The starting design is an antibody Fv modelled against a Rap1a immunity protein domain-containing protein from Hyphobacterium. All structures here are computer-generated, and the effects on binding are predicted from them, not measured.

The target sequence: MLTVLAAALSLTAQTAEFTHDPDLLSQYMVQACQVQQVGRNGATEAENLPFCTCLDGELASNASDELYRIFALGSQGAIGEDAQIDAAMAQAESQRIFLEMPAEEQAGVQPVLQSAVLACRDEAPVTTSAQ

The starting design: VH: DVQLQESGPSLVKPSQTLSLTCSVTGDSITSDFWSWIRKFPGNRLEYMGFVGNRAYIIYNPSLKSRISITRDTSKNQYYLDLNSVTTEDTATYYCANYTGSYWGQGTLVTVSA VL: DIVLTQSPATLSVTPGNSVSLSCRASQSVKSRLHWYQQKSHESPRLLIKYASELESGIPSRFSGSGSGTDFTLSINSVETEDFGMYFCQQSLKHPRTFGGGTKLEIK

Here is the predicted structure of the unmutated complex.
Amino acid sequence: MLTVLAAALSLTAQTAEFTHDPDLLSQYMVQACQVQQVGRNGATEAENLPFCTCLDGELASNASDELYRIFALGSQGAIGEDAQIDAAMAQAESQRIFLEMPAEEQAGVQPVLQSAVLACRDEAPVTTSAQ
Amino acid sequence: DVQLQESGPSLVKPSQTLSLTCSVTGDSITSDFWSWIRKFPGNRLEYMGFVGNRAYIIYNPSLKSRISITRDTSKNQYYLDLNSVTTEDTATYYCANYTGSYWGQGTLVTVSA
Amino acid sequence: DIVLTQSPATLSVTPGNSVSLSCRASQSVKSRLHWYQQKSHESPRLLIKYASELESGIPSRFSGSGSGTDFTLSINSVETEDFGMYFCQQSLKHPRTFGGGTKLEIK
């Protein structure tokens, strides 16, 4: 009984620590993109910077402030131990915000992300086989 | 209380490399991103670039491959190298943190034969 | 590059009066627009961040407003220490860019 109450209080205290600062959210987006892209295409983090910078800029420009924050915190959750912040709590906060959105706004998440990825495809690093 | 101090030569000859150091006190260089900005005669400001954590480094495309911004966490310093300078690179050079809350005093660098 | 156009280039004011300085962006920067003051022989000083957030230590007579492409810095009851250059700067797209500045001078 006591252990369950302590966990509940700890969870509510943790939700207050995540930033709304766009500069920090941009760091989270770009860093997570660089980490994830290494596993997807085998290029270095540095070589993935043009694509990741483009992606972040497209999302910053075209997503609502709330949706942009969902992407930034969720991206930190997706990279686990490589995250700059508590990945599990960041993913939980991202999901909490998403679930509180109207259903129409929820449906807009994937198209915004897909459009940004497509807009930035020419910034992706050139692989040896693609040269 | 965070303080930034630029250092380096005040006179550089054309075609040489302009090299400046920013010394940071009052905070760890790993806790922020760090920028170089310059002000030309005539009051035009140019954001040259910044260095962040890992490989997050952005340069102004106007400087092409001439610019390099690096850091040394053991000395709590970061650096500007600008290659192949011309008289058009004459400016006051500032270091600043990424949000612009802290600036150095600026150092005038003159490029002249 | 996002171009920031400031107007007027020079603004003459008698101390005690209020002024507004304009910054217009060539494309939307949402709220990622910041205002700096630079006096002669000094470094730039951040006044307003993210269009309307007053930086710590800045007098409350300074305020900012706007979003998208049109931004205003307001100084309520200008004091003699306020004369100098004012620059806007955007941080939405790289490279970050500055406006050309507005000189605030005594009338």

Numbering runs sequentially along each chain, not by an antibody scheme. HC and LC mark the binder's heavy and light chains.

The Fv sits on a largely helical surface with several acidic residues. In CDR-H2, HC Arg54 forms a salt bridge with target Glu45, while HC Ala55, Tyr56 and Ile58 cover target Gln27, Val30, Glu45, Ala46 and Leu49. HC Phe33 also rests against target Gln27. Target Asp23 is surrounded by HC Tyr98, LC Tyr50 and LC Arg96, and LC Arg32 leans on neighbouring target Pro22. Farther along, LC Lys30 and Lys93 pair with target Asp65 and Glu58, respectively.

What is the verdict on HC Tyr98→Pro? It is predicted to be strongly beneficial. This CDR-H3 position touches target Asp23 with either side chain, so the clearer differences lie elsewhere. HC Phe33 now reaches Asp23, the backbone of HC Asn53 hydrogen-bonds to target Gln27, and HC Arg54 gains a salt bridge with target Asp82. In exchange, HC Tyr56 leaves target Leu49, and LC Tyr50 loses a hydrogen bond to Asp23. A small, rigid proline may shape the loop and let its neighbours settle closer. This mutant becomes the working design.

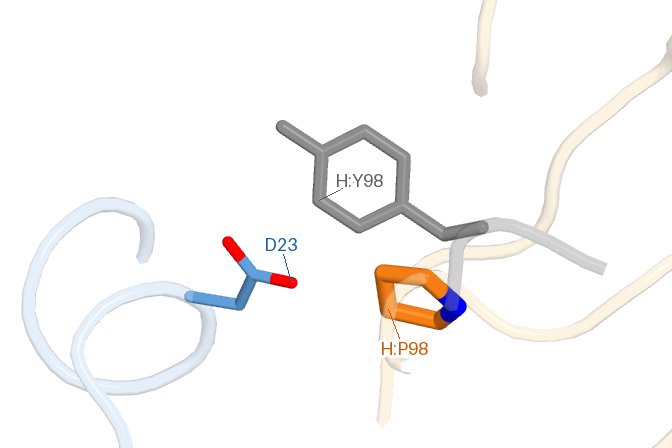
HC Tyr98→Pro beside target Asp23, with the old side chain in gray, the new one in orange and target residues in blue. Here and below, any dashes link polar atoms that lie close in one sampled model; the text follows the consensus of the predictions, so the two can differ.

Do HC Gly52→Ser and LC Tyr50→Phe together improve recognition of the target? No, predicted recognition is much worse, and the mutant cannot be placed reliably. In the working design, HC Gly52 in CDR-H2 only grazes target Gln27. LC Tyr50 in CDR-L2 lies against target Pro22 and hydrogen-bonds to Asp21 and the backbone of Asp23. Phenylalanine lacks tyrosine's hydroxyl, while serine adds a side chain where there may be little room. Either could be responsible, and neither is kept.

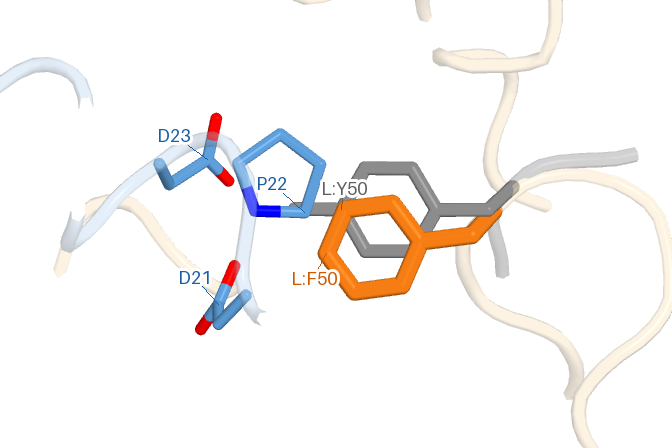
LC Tyr50→Phe with target Asp21, Pro22 and Asp23.

How should HC Arg54→Tyr affect complex formation? The prediction is that it disfavours the complex. The arginine bridges target Glu45 and Asp82 and touches Gln31. Tyrosine keeps the Gln31 contact and adds target Gln84, but has no charge to offer the acids. Next door, HC Ala55 loses its backbone hydrogen bond to target Gln34 and its contact with Glu45. A new hydrogen bond from HC Tyr56 to target Ser26 apparently cannot make up the difference, and arginine stays.

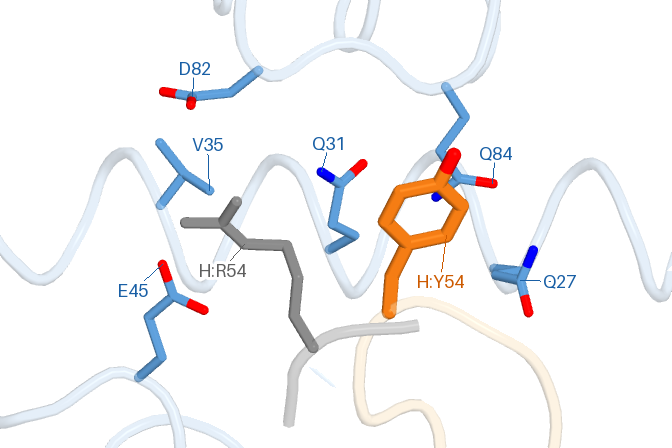
HC Arg54→Tyr among target Gln31, Glu45, Asp82 and Gln84.

Would a mutant with HC Asn53→Tyr and HC Thr99→Val outcompete the working design? Yes, it is predicted to. At HC position 53, the backbone hydrogen bond to target Gln27 survives. The hydrogen bond to target Gln84 goes, but the ring lies against both Gln84 and Gln31, and flat glutamine amides can suit an aromatic face. In CDR-H3, HC Thr99 skims target Asp21 and Asp23, and valine skims only Asp23. The tyrosine makes the more visible change, but this mutant cannot separate the two effects. Both mutations join the working design.

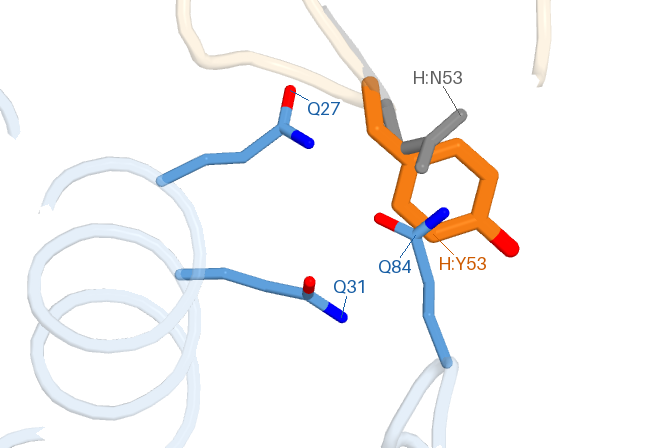
HC Asn53→Tyr with target Gln27, Gln31 and Gln84.

And the verdict on HC Arg54→Leu? Detrimental, by prediction. Leucine touches target Gln84 in place of the salt bridges to Glu45 and Asp82. HC Phe33 and Tyr53 pick up target Leu24, but HC Tyr53 slips off Gln31, and HC Ala55 again loses its hold on target Gln34 and Glu45. A greasy side chain seems a poor substitute for a cation between carboxylates, and the mutation is dropped.

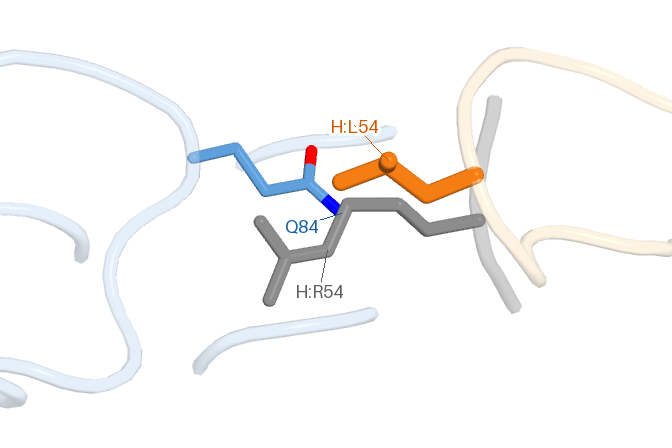
HC Arg54→Leu near target Gln84, with the old binder overlaid on the new pose.

Is the target recognised better with HC Ala55→Asp and HC Tyr56→Asn? No, recognition is predicted to fall sharply, and no dependable binding arrangement emerges. HC Ala55 fits against target Glu45 and Ala46, with its backbone bonded to Gln34, while HC Tyr56 covers target Gln27 and Val30. Aspartate would put a negative charge beside Glu45, and asparagine would remove most of the ring's covering surface. Both are plausible costs, although their shares are unknown. The working design is unchanged.

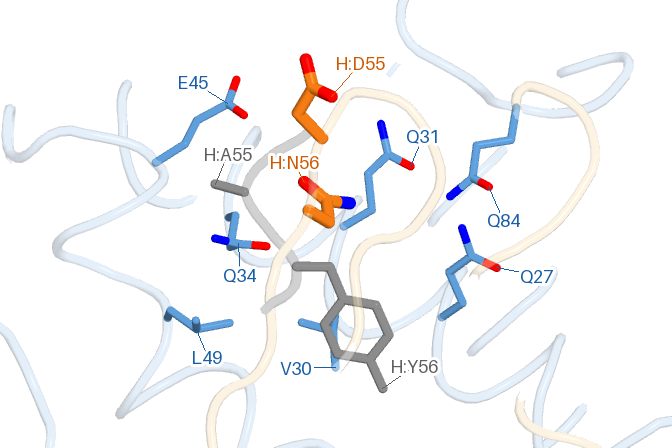
HC Ala55→Asp and HC Tyr56→Asn near target Gln27, Val30, Gln34 and Glu45.

What does HC Phe33→Trp do to complex formation? It is predicted to disfavour it strongly. The CDR-H1 phenylalanine touches target Asp23 and Gln27. Tryptophan keeps Gln27 and even hydrogen-bonds to it, but lets go of Asp23, and the binder shifts. HC Tyr56 gains target Gln31, Val35 and Glu45, while HC Arg54 loses its salt bridge to Glu45 and HC Ala55 its bond to Gln34. The larger ring probably pushes the heavy chain out of register, so it is not adopted.

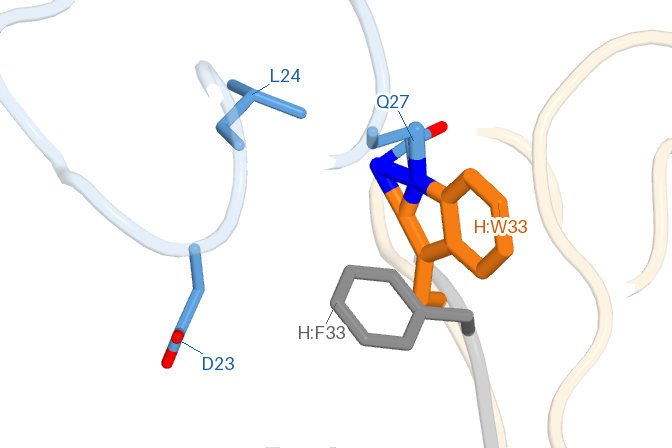
HC Phe33→Trp beside target Asp23, Leu24 and Gln27.

Would the HC Tyr56→Ile mutant beat the working design to the target? No, it is expected to lose. The tyrosine lies across target Gln27 and Val30. Isoleucine instead meets target Gln31 and Glu45, with a backbone hydrogen bond to Gln31, as the binder moves on the surface. HC Phe33 trades target Asp23 for Tyr28 and Gln31, and HC Tyr53 loses its backbone bond to Gln27. The broad ring may hold CDR-H2 in place in a way a shorter, branched side chain cannot. Tyrosine remains.

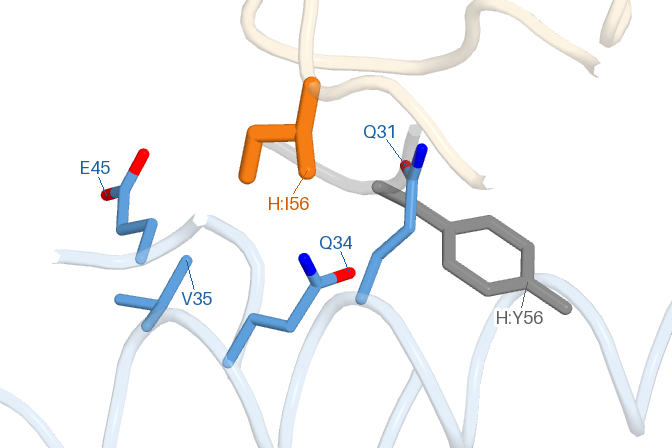
HC Tyr56→Ile with target Gln31, Gln34, Val35 and Glu45, the old binder superimposed on the new pose.

What verdict does LC Arg32→Phe receive? It is predicted to be highly detrimental, leaving the binder's position uncertain. This CDR-L1 arginine rests against target Pro22 without forming a salt bridge. Since aromatic rings often suit proline, that contact alone does not explain the loss. Arginine's flexibility, or its charge near an acidic surface, may matter, and it is retained.

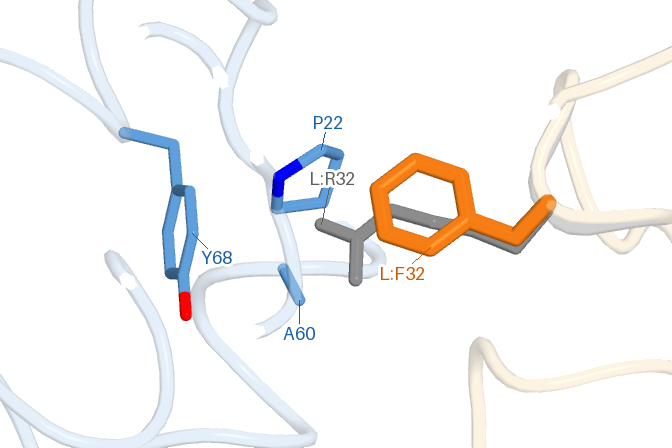
LC Arg32→Phe near target Pro22, Ala60 and Tyr68.

Does LC Ser91→Gly improve recognition? No, the model has recognition worsening greatly. Both serine and glycine make only glancing contact with target Asp23, so the contacts do not account for the result. Glycine might loosen CDR-L3, which also carries LC Arg96, but that is conjecture. Serine stays.

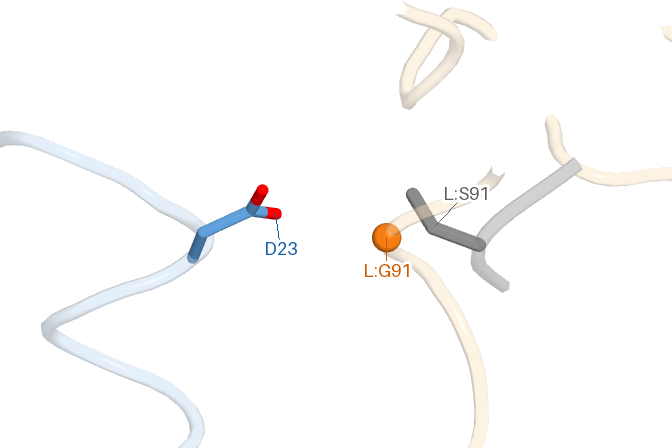
LC Ser91→Gly beside target Asp23.

What can be expected of LC Lys30→Val for complex formation? The complex is predicted to be heavily disfavoured, with no trustworthy placement of the mutant. From CDR-L1, the lysine runs past target Ser61, hydrogen-bonds to the backbone of Ala60 and Ala63, and pairs with Asp65. Its ammonium group suits the carbonyl oxygens exposed where a helix gives way to a loop. Valine has neither the reach nor the charge, which probably explains the loss, and the working design keeps lysine.

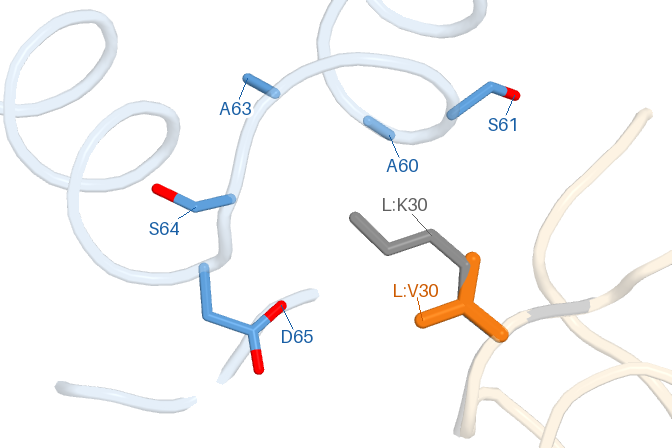
LC Lys30→Val with target Ala60, Ser61, Ala63 and Asp65, the mutant overlaid on the earlier design's pose.

Would HC Val99→Asn with LC Tyr50→Ala outcompete the working design? No, this mutant is predicted to fall behind and is set aside. The asparagine brushes target Asp21 as well as Asp23, a small change from valine. The alanine makes no lasting contact, giving up the tyrosine's hydrogen bond to Asp21 and its fit against Pro22. That looks the likelier cost, but it is not isolated. The loss is milder than in the mutant containing LC Phe50, so the missing hydroxyl alone seems unlikely to explain that earlier result.

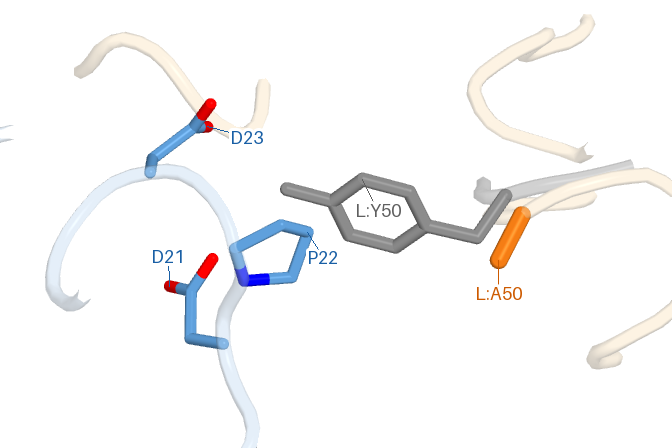
LC Tyr50→Ala with target Asp21, Pro22 and Asp23.

How is LC Arg96→Ala judged? It is predicted to be severely detrimental, and modelling finds no convincing complex. This CDR-L3 arginine forms a salt bridge with target Asp23, which sits where heavy and light chain loops converge. Alanine would probably leave that enclosed carboxylate without a countercharge. The arginine is kept.

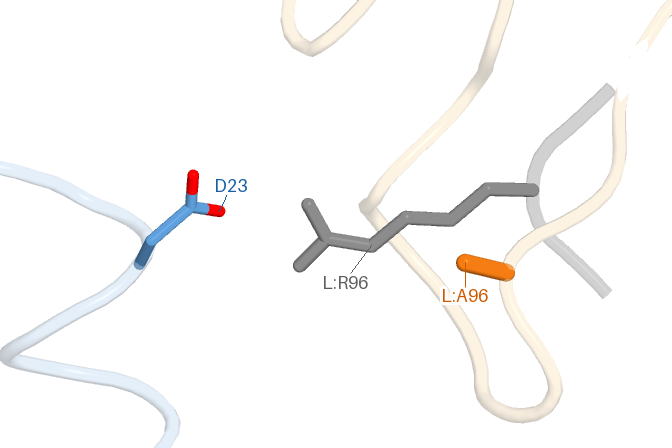
LC Arg96→Ala facing target Asp23.

Does HC Arg54→Met give better recognition? No, predicted recognition worsens. Methionine is long and flexible like arginine, yet it only touches target Gln84, and the salt bridges to Glu45 and Asp82 vanish. HC Phe33 and Tyr53 gain target Leu24, but HC Tyr53 leaves Gln31 and Gln84, and HC Ala55 loses its bond to Gln34. With tyrosine, leucine and methionine all falling short, positive charge is the likely requirement here, and arginine remains.

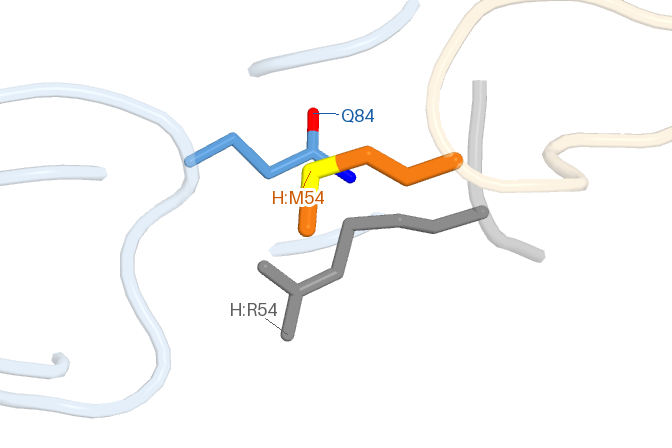
HC Arg54→Met near target Gln84, with the old binder laid over the new pose.

What effect should HC Phe33→Pro have on complex formation? It is predicted to favour the complex. Where phenylalanine presses against target Asp23 and Gln27, proline only lightly touches them and Leu24. Its neighbours gain instead: the HC Ser31 backbone hydrogen-bonds to Gln27, HC Tyr53 settles against that glutamine, and HC Pro98 meets Asp23. Taken with the tryptophan result, this suggests that less bulk lets the surrounding loops close in, although proline's rigidity may also help. The mutation is carried forward.

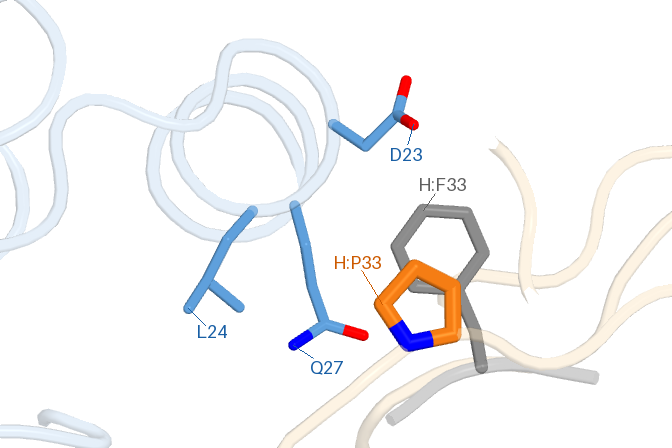
HC Phe33→Pro with target Asp23, Leu24 and Gln27.

Which design comes out best overall? It is the one carrying HC Phe33→Pro, Asn53→Tyr, Tyr98→Pro and Thr99→Val, with the light chain unchanged. Its interface is modelled with confidence, and it is predicted to bind far better than the starting design.

Its sequence: VH: DVQLQESGPSLVKPSQTLSLTCSVTGDSITSDPWSWIRKFPGNRLEYMGFVGYRAYIIYNPSLKSRISITRDTSKNQYYLDLNSVTTEDTATYYCANPVGSYWGQGTLVTVSA VL: DIVLTQSPATLSVTPGNSVSLSCRASQSVKSRLHWYQQKSHESPRLLIKYASELESGIPSRFSGSGSGTDFTLSINSVETEDFGMYFCQQSLKHPRTFGGGTKLEIK

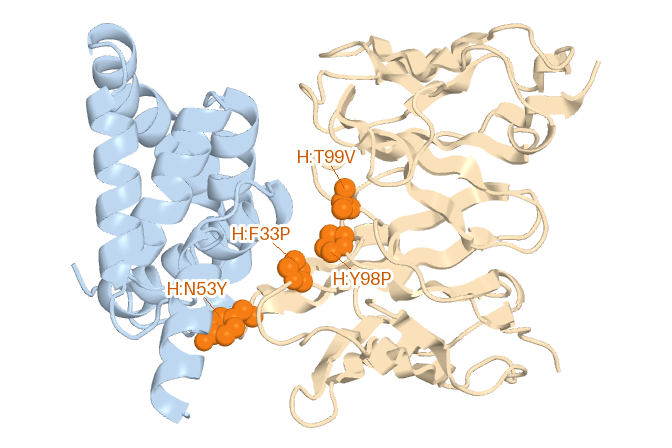
The final complex, with the target in pale blue, the binder in pale orange and the side chains that differ from the start as orange spheres.

So what does this target want from a binder? The predictions favour long, positively charged side chains at specific sites: LC Arg96 for target Asp23, HC Arg54 between target Glu45 and Asp82, and LC Lys30 at the backbone of target Ala60 and Ala63. They favour tyrosine at HC position 56, over target Gln27 and Val30. With less certainty, because the mutations came in pairs, they also favour HC Tyr53 against the target's glutamines, LC Tyr50 beside target Asp21 and Pro22, and a small, uncharged HC Ala55 next to target Glu45. Near target Asp23 and Gln27, compact prolines at HC positions 33 and 98 do better than the aromatic rings they replace.

The changes to avoid, on these predictions, are neutralising those cations, enlarging HC position 33 and probably placing an acid beside target Glu45. LC Arg32 and Ser91 are also best left alone, since even residues with modest contacts can be costly to replace.